The target is a bacterial HMA domain-containing protein.

Target sequence: MTLLSVPDMSCGHCKASVTQALSALPGTATISVDLTTRQVEVAGTAAEETILAALNEIGFPAHVIAAK

Starting antibody Fv, numbered sequentially along each chain: VH: QVQLVESGGNVVQPGRSLRLSCTASGFTFSDYHMHWVRQAPDKGLEWVAIIKRNKGVKFYADSVKGRFTISRDNSKDTLYLQMNSLRAEDTAVYYCAKEGYEPESGGTFEVWGQGTTVTVSS VL: DIQMTQSPSTLSASVGDRVTITCRASQSVYINLAWYQQKPGKAPKLLIYKASSLQSGVPSRFSGSGSGTEFTLTISGLQPDDFATYYCQQIEGPITFGQGTKVEIK

In silico complex, binder last:
């Protein structure tokens, strides 16, 4: 489980775009988006580096807050 | 002093096109997400479009999707709205708006221009 | 889309009054709600963001409260400058505004 800060995720359309990009990654399970905190929680086996690269590619650069 | 100045509003016939501009000053334009918001006569506010600061990511209201294009030129500190296939219901004052920034006011419209008037009429 | 409904549509009040405007969302927007003031012929002005945070330069007689689906803007000690139309805005979904509440003299 990886918790990410995604500061540019400021609207409901942003949630959909982020969710779609992460769902396309091999090994992602549950994706939970919180617009109040601008945070995304990703469950599954996808590597942190892969998650960060996917978000950066679609214009939503992120950083890891916590990983379990 | 942060300032947004819209231009390009006009009276046009239905089916025609119009391009709005918004010149920004007093802040680093490329650091902020920018919006268009409109207000029809005697009506409330309607969000139209956003262009994100990153990679030109754009979103539109359903009412304008496919007809309007938002764009920006960061070298000129200028936001644009290309409006095609104009309809009578597009008649409004069009405002340029600067989104707030971190940590907490993002998603809200911190600064607005004075607006430019578009009238679509036979 | 998340619909925002304001009440009342029009409110008559006197200088010095305490006025309350309500905004109701069709589904939870958590605290992702802002309030704007608009005077005739002018652009809107941001008053409150994140339901209760006062924007810089806004007088402290303005306050916001609420979360989820129900929010209020309160003006304590109404001043002549406060006669205007007020809009709420949510950002949890595709951005939508309330229809406005006009605050009038008397």
């Amino acid at each position: 489980m990886t918790l990410l800060s995604v500061p540019d995720m400021s609207c409901g359309h942003c949630k959909a775009s982020v969710t779609q990009a992460l769902s396309a990654l091999p090994g992602t399970a549950t994706i939970s988006v919180d617009l109040t905190t601008r945070q995304v929680e990703v469950a599954g086996t996808a590597a942190e580096e892969t998650i960060l690269a996917a978000l950066n590619e679609i214009g939503f650069p992120a950083h890891v807050i916590a990983a379990k | 002093q942060v300032q947004l100045v819209e231009s390009g509003g006009n009276v046009v016939q239905p089916g025609r096109s119009l391009r709005l501009s918004c010149t920004a000053s007093g802040f680093t334009f490329s650091d902020y997400h920018m919006h268009w918001v409109r207000q029809a006569p005697d009506k409330g506010l309607e969000w139209v479009a956003i262009i994100k600061r990153n990679k030109g990511v754009k979103f539109y209201a359903d009412s304008v999707k496919g007809r309007f294009t938002i764009s920006r030129d960061n070298s000129k500190d200028t936001l644009y709205l290309q409006m095609n296939s104009l309809r009578a219901e597009d008649t409004a004052v069009y405002y340029c708006a600067k989104e707030g920034y971190e940590p907490e006011s993002g998603g809200t419209f911190e600064v607005w221009g004075q607006g430019t008037t578009v009238t679509v009429s036979s | 889309d998340i619909q925002m409904t304001q009440s009342p549509s029009t409110l008559s009040a006197s200088v010095g009054d305490r006025v309350t405007i309500t905004c109701r969302a069709s589904q939870s927007v958590y605290i992702n709600l802002a309030w704007y003031q608009q005077k005739p012929g002018k652009a809107p002005k941001l008053l409150i963001y994140k339901a209760s945070s006062l924007q810089s330069g806004v007088p402290s007689r303005f306050s916001g409260s609420g979360s989820g689906t129900e929010f209020t803007l309160t003006i304590s000690g109404l001043q002549p400058d406060d006669f205007a139309t007020y809009y709420c805005q949510q950002i949890e979904g595709p951005i939508t505004f309330g229809q406005g509440t006009k605050v009038e003299i008397k």

All structures and binding effects here are computational predictions, with nothing measured experimentally.

## Variant 1: heavy-chain R53N

Heavy-chain R53 forms a salt bridge with target D8. Replacing it with asparagine is predicted to diminish binding. The shorter, neutral side chain makes no lasting contact, and heavy-chain H33 also loses its hydrogen bond to target D8. Arginine's reach and charge probably both matter.

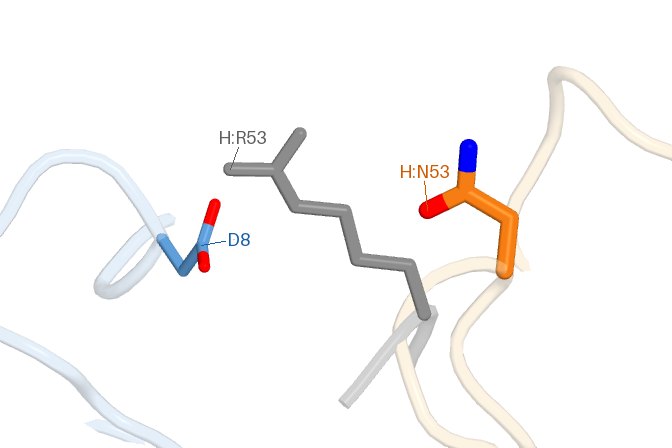
Heavy-chain R53N beside target D8, with the old side chain gray, the new one orange and the target blue. Throughout, dashed lines are the polar contacts of just the one model drawn; the discussion ignores those that don't recur across predictions.

## Variant 2: heavy-chain F59Y

Heavy-chain F59 rests against target H13, C14 and S17. With tyrosine there, predicted affinity rises, and this variant becomes the parent for further mutations. The ring touches target C11, H13 and C14, while a new hydrogen bond reaches target S17. The hydroxyl likely adds a polar interaction without sacrificing aromatic packing.

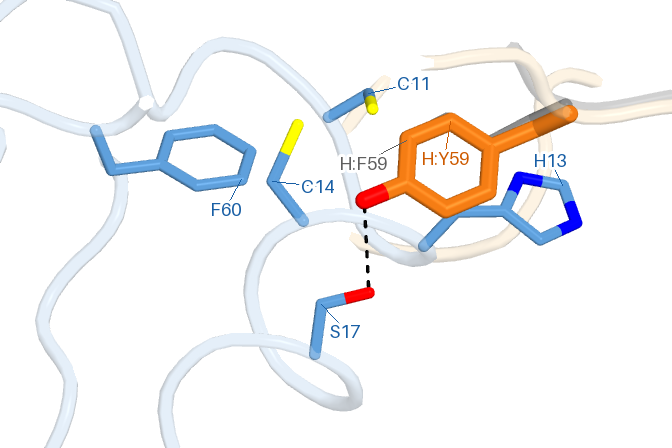
Heavy-chain F59Y among target C11, H13, C14, S17 and F60.

## Variant 3: heavy-chain N54E/Y59K, light-chain G93H

In the parent, heavy-chain N54 hydrogen-bonds to target D8 and touches target G59, heavy-chain Y59 lies against the target's H13 helix, and light-chain G93 shares a backbone hydrogen bond with target G12. The triple mutant ranks far worse. It cannot be placed reliably on the target, so contacts offer no explanation and no single mutation can be blamed.

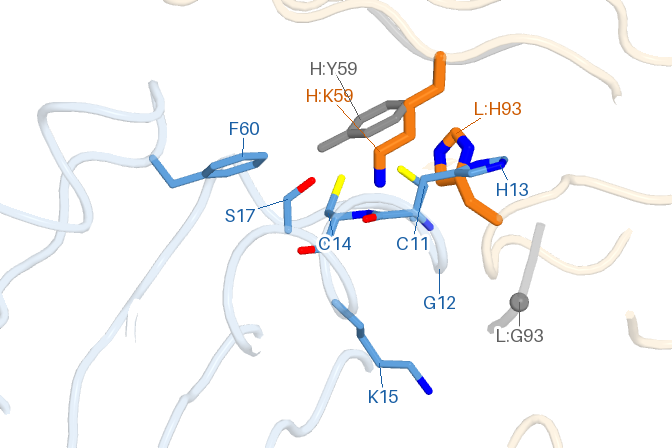
Heavy-chain Y59K and light-chain G93H overlaid on the parent's pose, near target C11 through K15, S17 and F60.

## Variant 4: heavy-chain K55A, light-chain I91W/G93L

Heavy-chain K55 touches target G59, while the backbones of light-chain I91 and G93 hydrogen-bond to that of target G12. Predicted affinity falls sharply. The larger light-chain residues may crowd this close approach, but without a trustworthy bound structure that remains a guess.

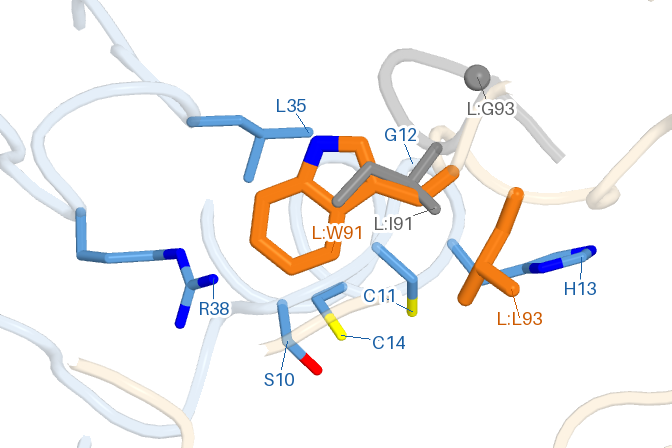
Light-chain I91W/G93L overlaid on the parent's pose, near target S10 through C14, L35 and R38.

## Variant 5: heavy-chain K55R

This mutation preserves the positive charge of heavy-chain K55, which lies against target G59. The variant ranks worse. Arginine keeps that contact and adds a hydrogen bond to the backbone of target N56, but heavy-chain N54 loses its contact with target G59. The new bond may not repay the disturbance next door.

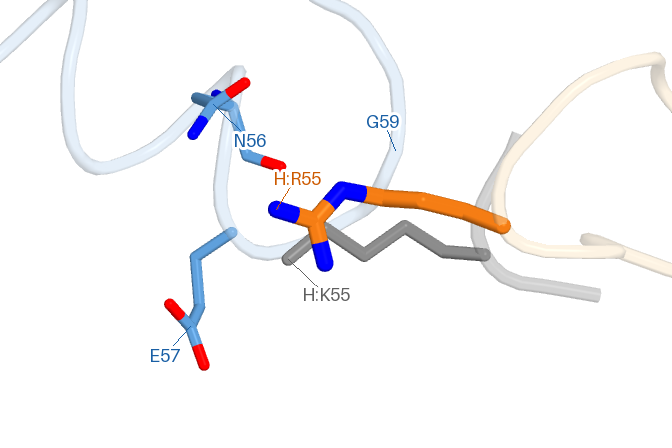
Heavy-chain K55R with target N56, E57 and G59.

## Variant 6: heavy-chain N54A

Heavy-chain N54 bonds to target D8 and touches target G59. Trimming it to alanine is predicted to diminish binding. The contact with target G59 survives, but target D8 loses hydrogen bonds from both this position and heavy-chain H33, suggesting that a donor is useful here.

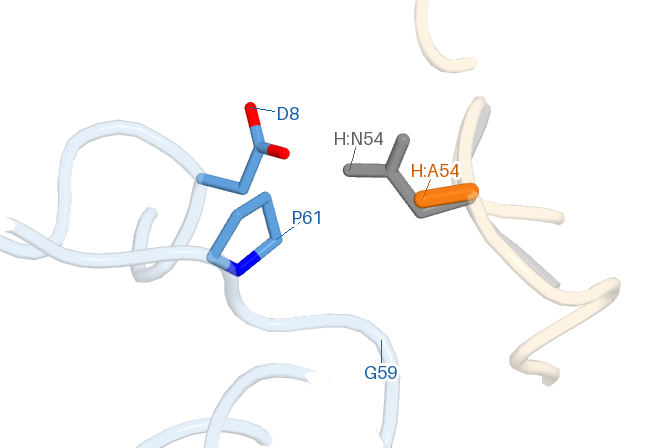
Heavy-chain N54A with target D8, G59 and P61.

## Variant 7: heavy-chain K52T/N54D, light-chain I91L

Heavy-chain K52 hydrogen-bonds to target S10 and the target D8 backbone, and touches target C14 and F60. Heavy-chain N54 and light-chain I91 bond to target D8 and G12, respectively. Together, the mutations are predicted to diminish binding greatly.

Threonine retains only target F60 and aspartate merely grazes the target, while leucine keeps its backbone bond and touches target C11. Repulsion between the new aspartate and target D8 is plausible, though this variant does not isolate it.

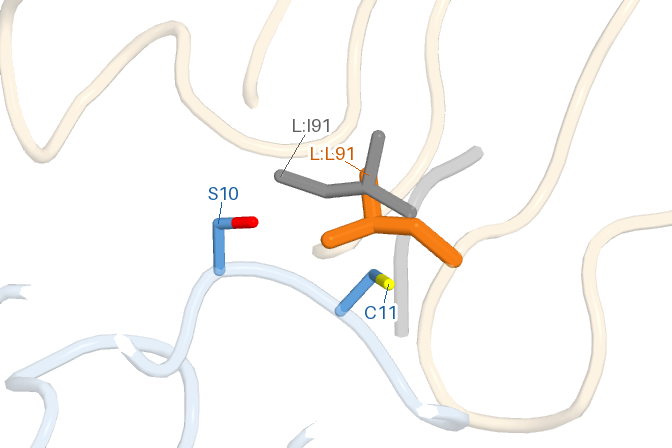
Light-chain I91L with target S10 and C11.

## Variant 8: heavy-chain N54H/G56N, light-chain P94S

Heavy-chain N54 contacts target D8 and G59, heavy-chain G56 has no stable partner on the target, and light-chain P94 leans on target H13. The combination ranks better and becomes the parent.

Histidine preserves both of asparagine's contacts and also reaches target P61, although heavy-chain H33 loses its bond to target D8. Serine adds a hydrogen bond to target H13, and heavy-chain N56 stays unengaged. Either added contact could help, but the credit belongs to the set.

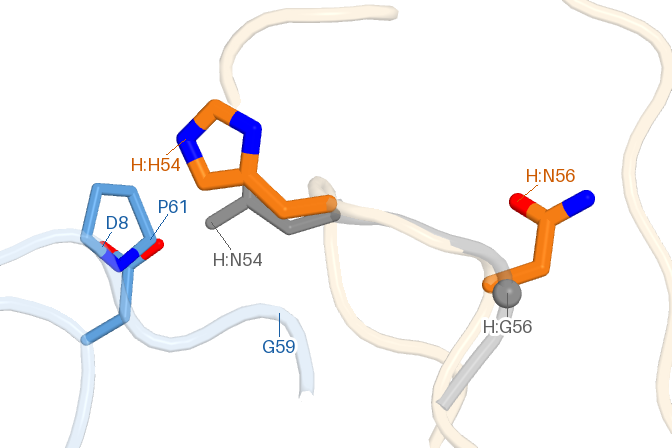
Heavy-chain N54H/G56N with target D8, G59 and P61.

## Variant 9: heavy-chain K52L, light-chain K50T/G93T

Heavy-chain K52 contacts target D8, S10, C14 and F60. Light-chain K50 bonds to the backbone of target T36, and light-chain G93 now only brushes target G12. Predicted affinity is essentially unchanged, so the parent stays.

Leucine touches only target F60, and light-chain T93 still brushes target G12. New contacts form elsewhere with target D8 and C11, but the light-chain K50 bond disappears, as does the salt bridge from heavy-chain E102 to target R38. Gains and losses may cancel.

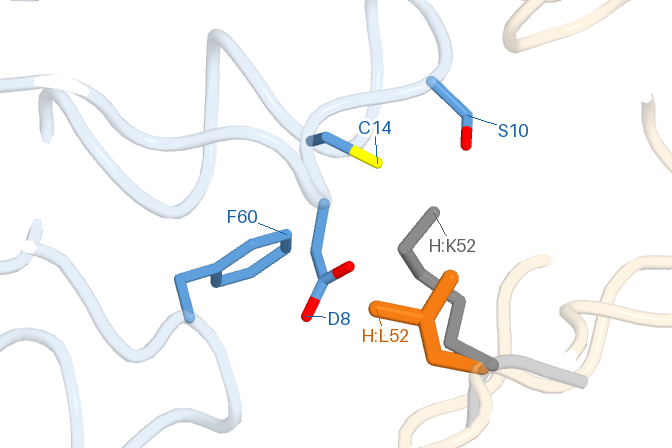
Heavy-chain K52L with target D8, S10, C14 and F60.

## Variant 10: heavy-chain H33L

Heavy-chain H33 sits against target D8. With leucine in its place, the design ranks far worse. Leucine hardly reaches target D8 and S10, and heavy-chain K52 loses contact with target C14. This polar patch probably suits an imidazole ring better than a branched hydrocarbon.

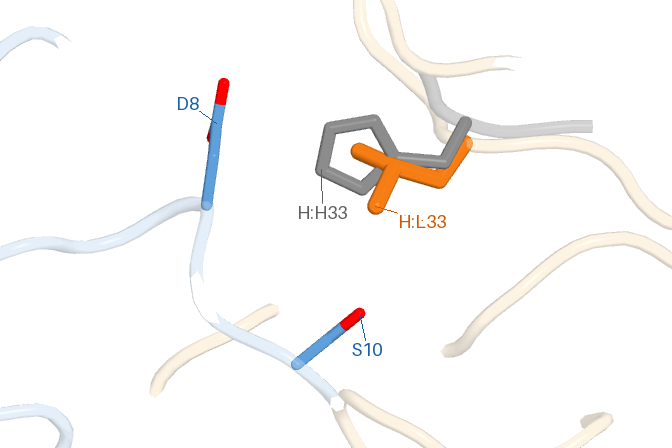
Heavy-chain H33L with target D8 and S10.

## Variant 11: heavy-chain K52L

Heavy-chain K52, which bonds to target D8 and S10 and touches target C14 and F60, now changes alone. The mutation is predicted to boost binding and is carried into the new parent.

Leucine keeps only target F60, but heavy-chain H33 gains a bond to the target D8 backbone, and light-chain I91 and I95 settle against target C11. Burying lysine's charge may have cost more than its hydrogen bonds returned. The result also suggests that the two light-chain mutations in variant 9 together masked this benefit.

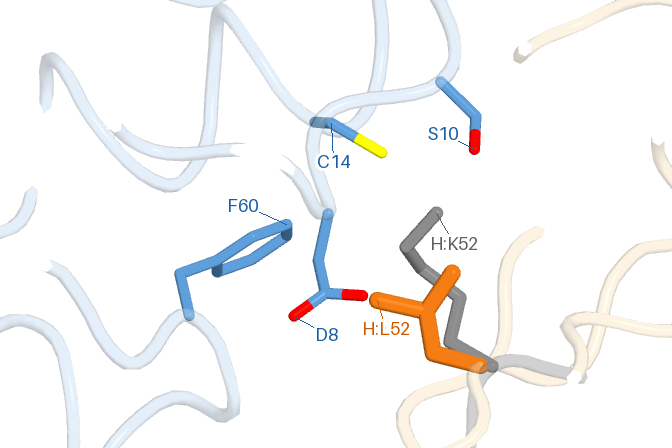
Heavy-chain K52L among target D8, S10, C14 and F60.

## Variant 12: heavy-chain E99S

Heavy-chain E99 hydrogen-bonds to target S10. On shortening it to serine, predicted affinity falls steeply. Serine finds no lasting partner, and a new contact between heavy-chain L52 and target C14 does not compensate. The bond probably requires glutamate's length and strong acceptor group.

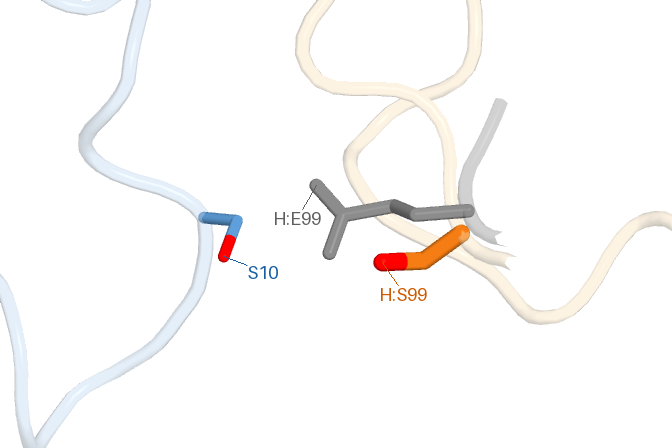
Heavy-chain E99S with target S10.

## Variant 13: heavy-chain E102M

In the current parent, heavy-chain E102 rests on target P7. The methionine variant ranks about level and is not kept. Methionine instead touches target D8 and R38, bonding to the latter through its backbone. Light-chain K50 also ends up near target R38, where like-charge repulsion may offset any gain.

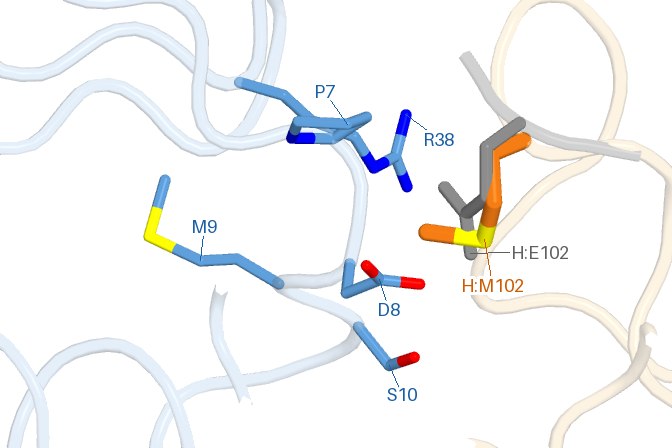
Heavy-chain E102M with target P7 through S10 and R38.

## Variant 14: light-chain G93R

Light-chain G93 again shares a backbone hydrogen bond with target G12 in this parent. Arginine here is predicted to diminish binding severely. The bond gives way to a glancing contact. Glycine's small size and backbone freedom likely help the loop approach closely, consistent with no variant that replaces it ranking better.

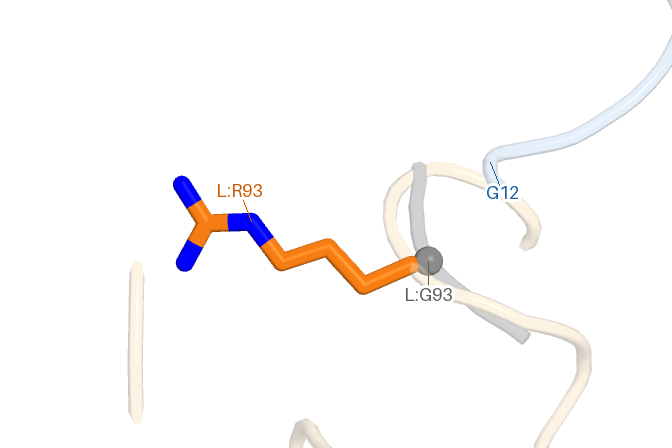
Light-chain G93R with target G12.

## Variant 15: light-chain I95T

Light-chain I95 nestles against target C11. The threonine variant ranks worse. Both this position and light-chain I91 lose contact with target C11, suggesting that a smaller, more polar residue loosens a shared hydrophobic patch.

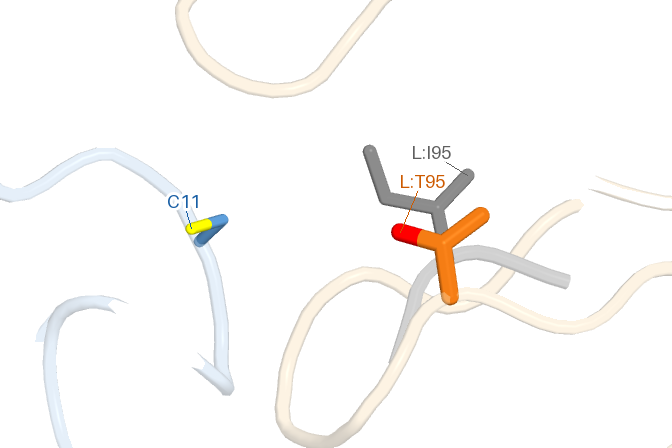
Light-chain I95T with target C11.

## What the target wants

The best design is variant 11, which carries heavy-chain K52L/N54H/G56N/F59Y and light-chain P94S. It ranks far better than the start, and its interface is predicted with confidence.

Final sequence: VH: QVQLVESGGNVVQPGRSLRLSCTASGFTFSDYHMHWVRQAPDKGLEWVAIILRHKNVKYYADSVKGRFTISRDNSKDTLYLQMNSLRAEDTAVYYCAKEGYEPESGGTFEVWGQGTTVTVSS VL: DIQMTQSPSTLSASVGDRVTITCRASQSVYINLAWYQQKPGKAPKLLIYKASSLQSGVPSRFSGSGSGTEFTLTISGLQPDDFATYYCQQIEGSITFGQGTKVEIK

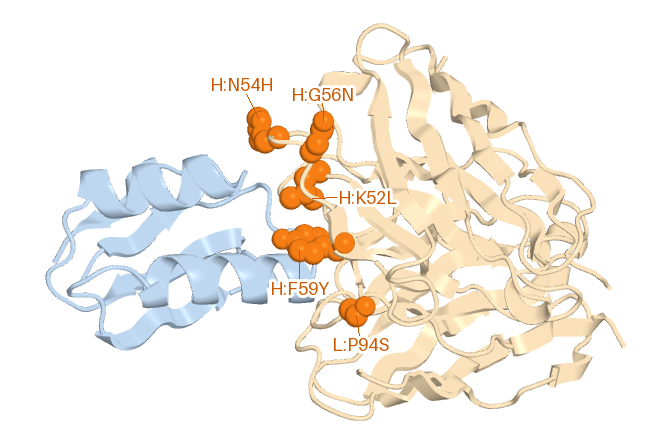
The final complex, with the target pale blue, the binder pale orange and side chains that differ from the start as orange spheres.

Around target D8 and S10, the predictions favor polar heavy-chain partners: H33, positively charged R53, a hydrogen-bond donor at 54 and the long carboxylate of E99. They favor hydrophobic heavy-chain L52 against target F60 and light-chain I95 against target C11. Along the target helix, they prefer the ring and hydroxyl of heavy-chain Y59, with light-chain G93 allowing backbone pairing with target G12. Heavy-chain H54 and N56 and light-chain S94 are supported only as a group, while heavy-chain position 102 tolerates methionine.

The predictions argue against shortening the polar contacts to target D8 and S10, placing leucine at heavy-chain 33 or arginine at heavy-chain 55, and adding bulk at light-chain 93.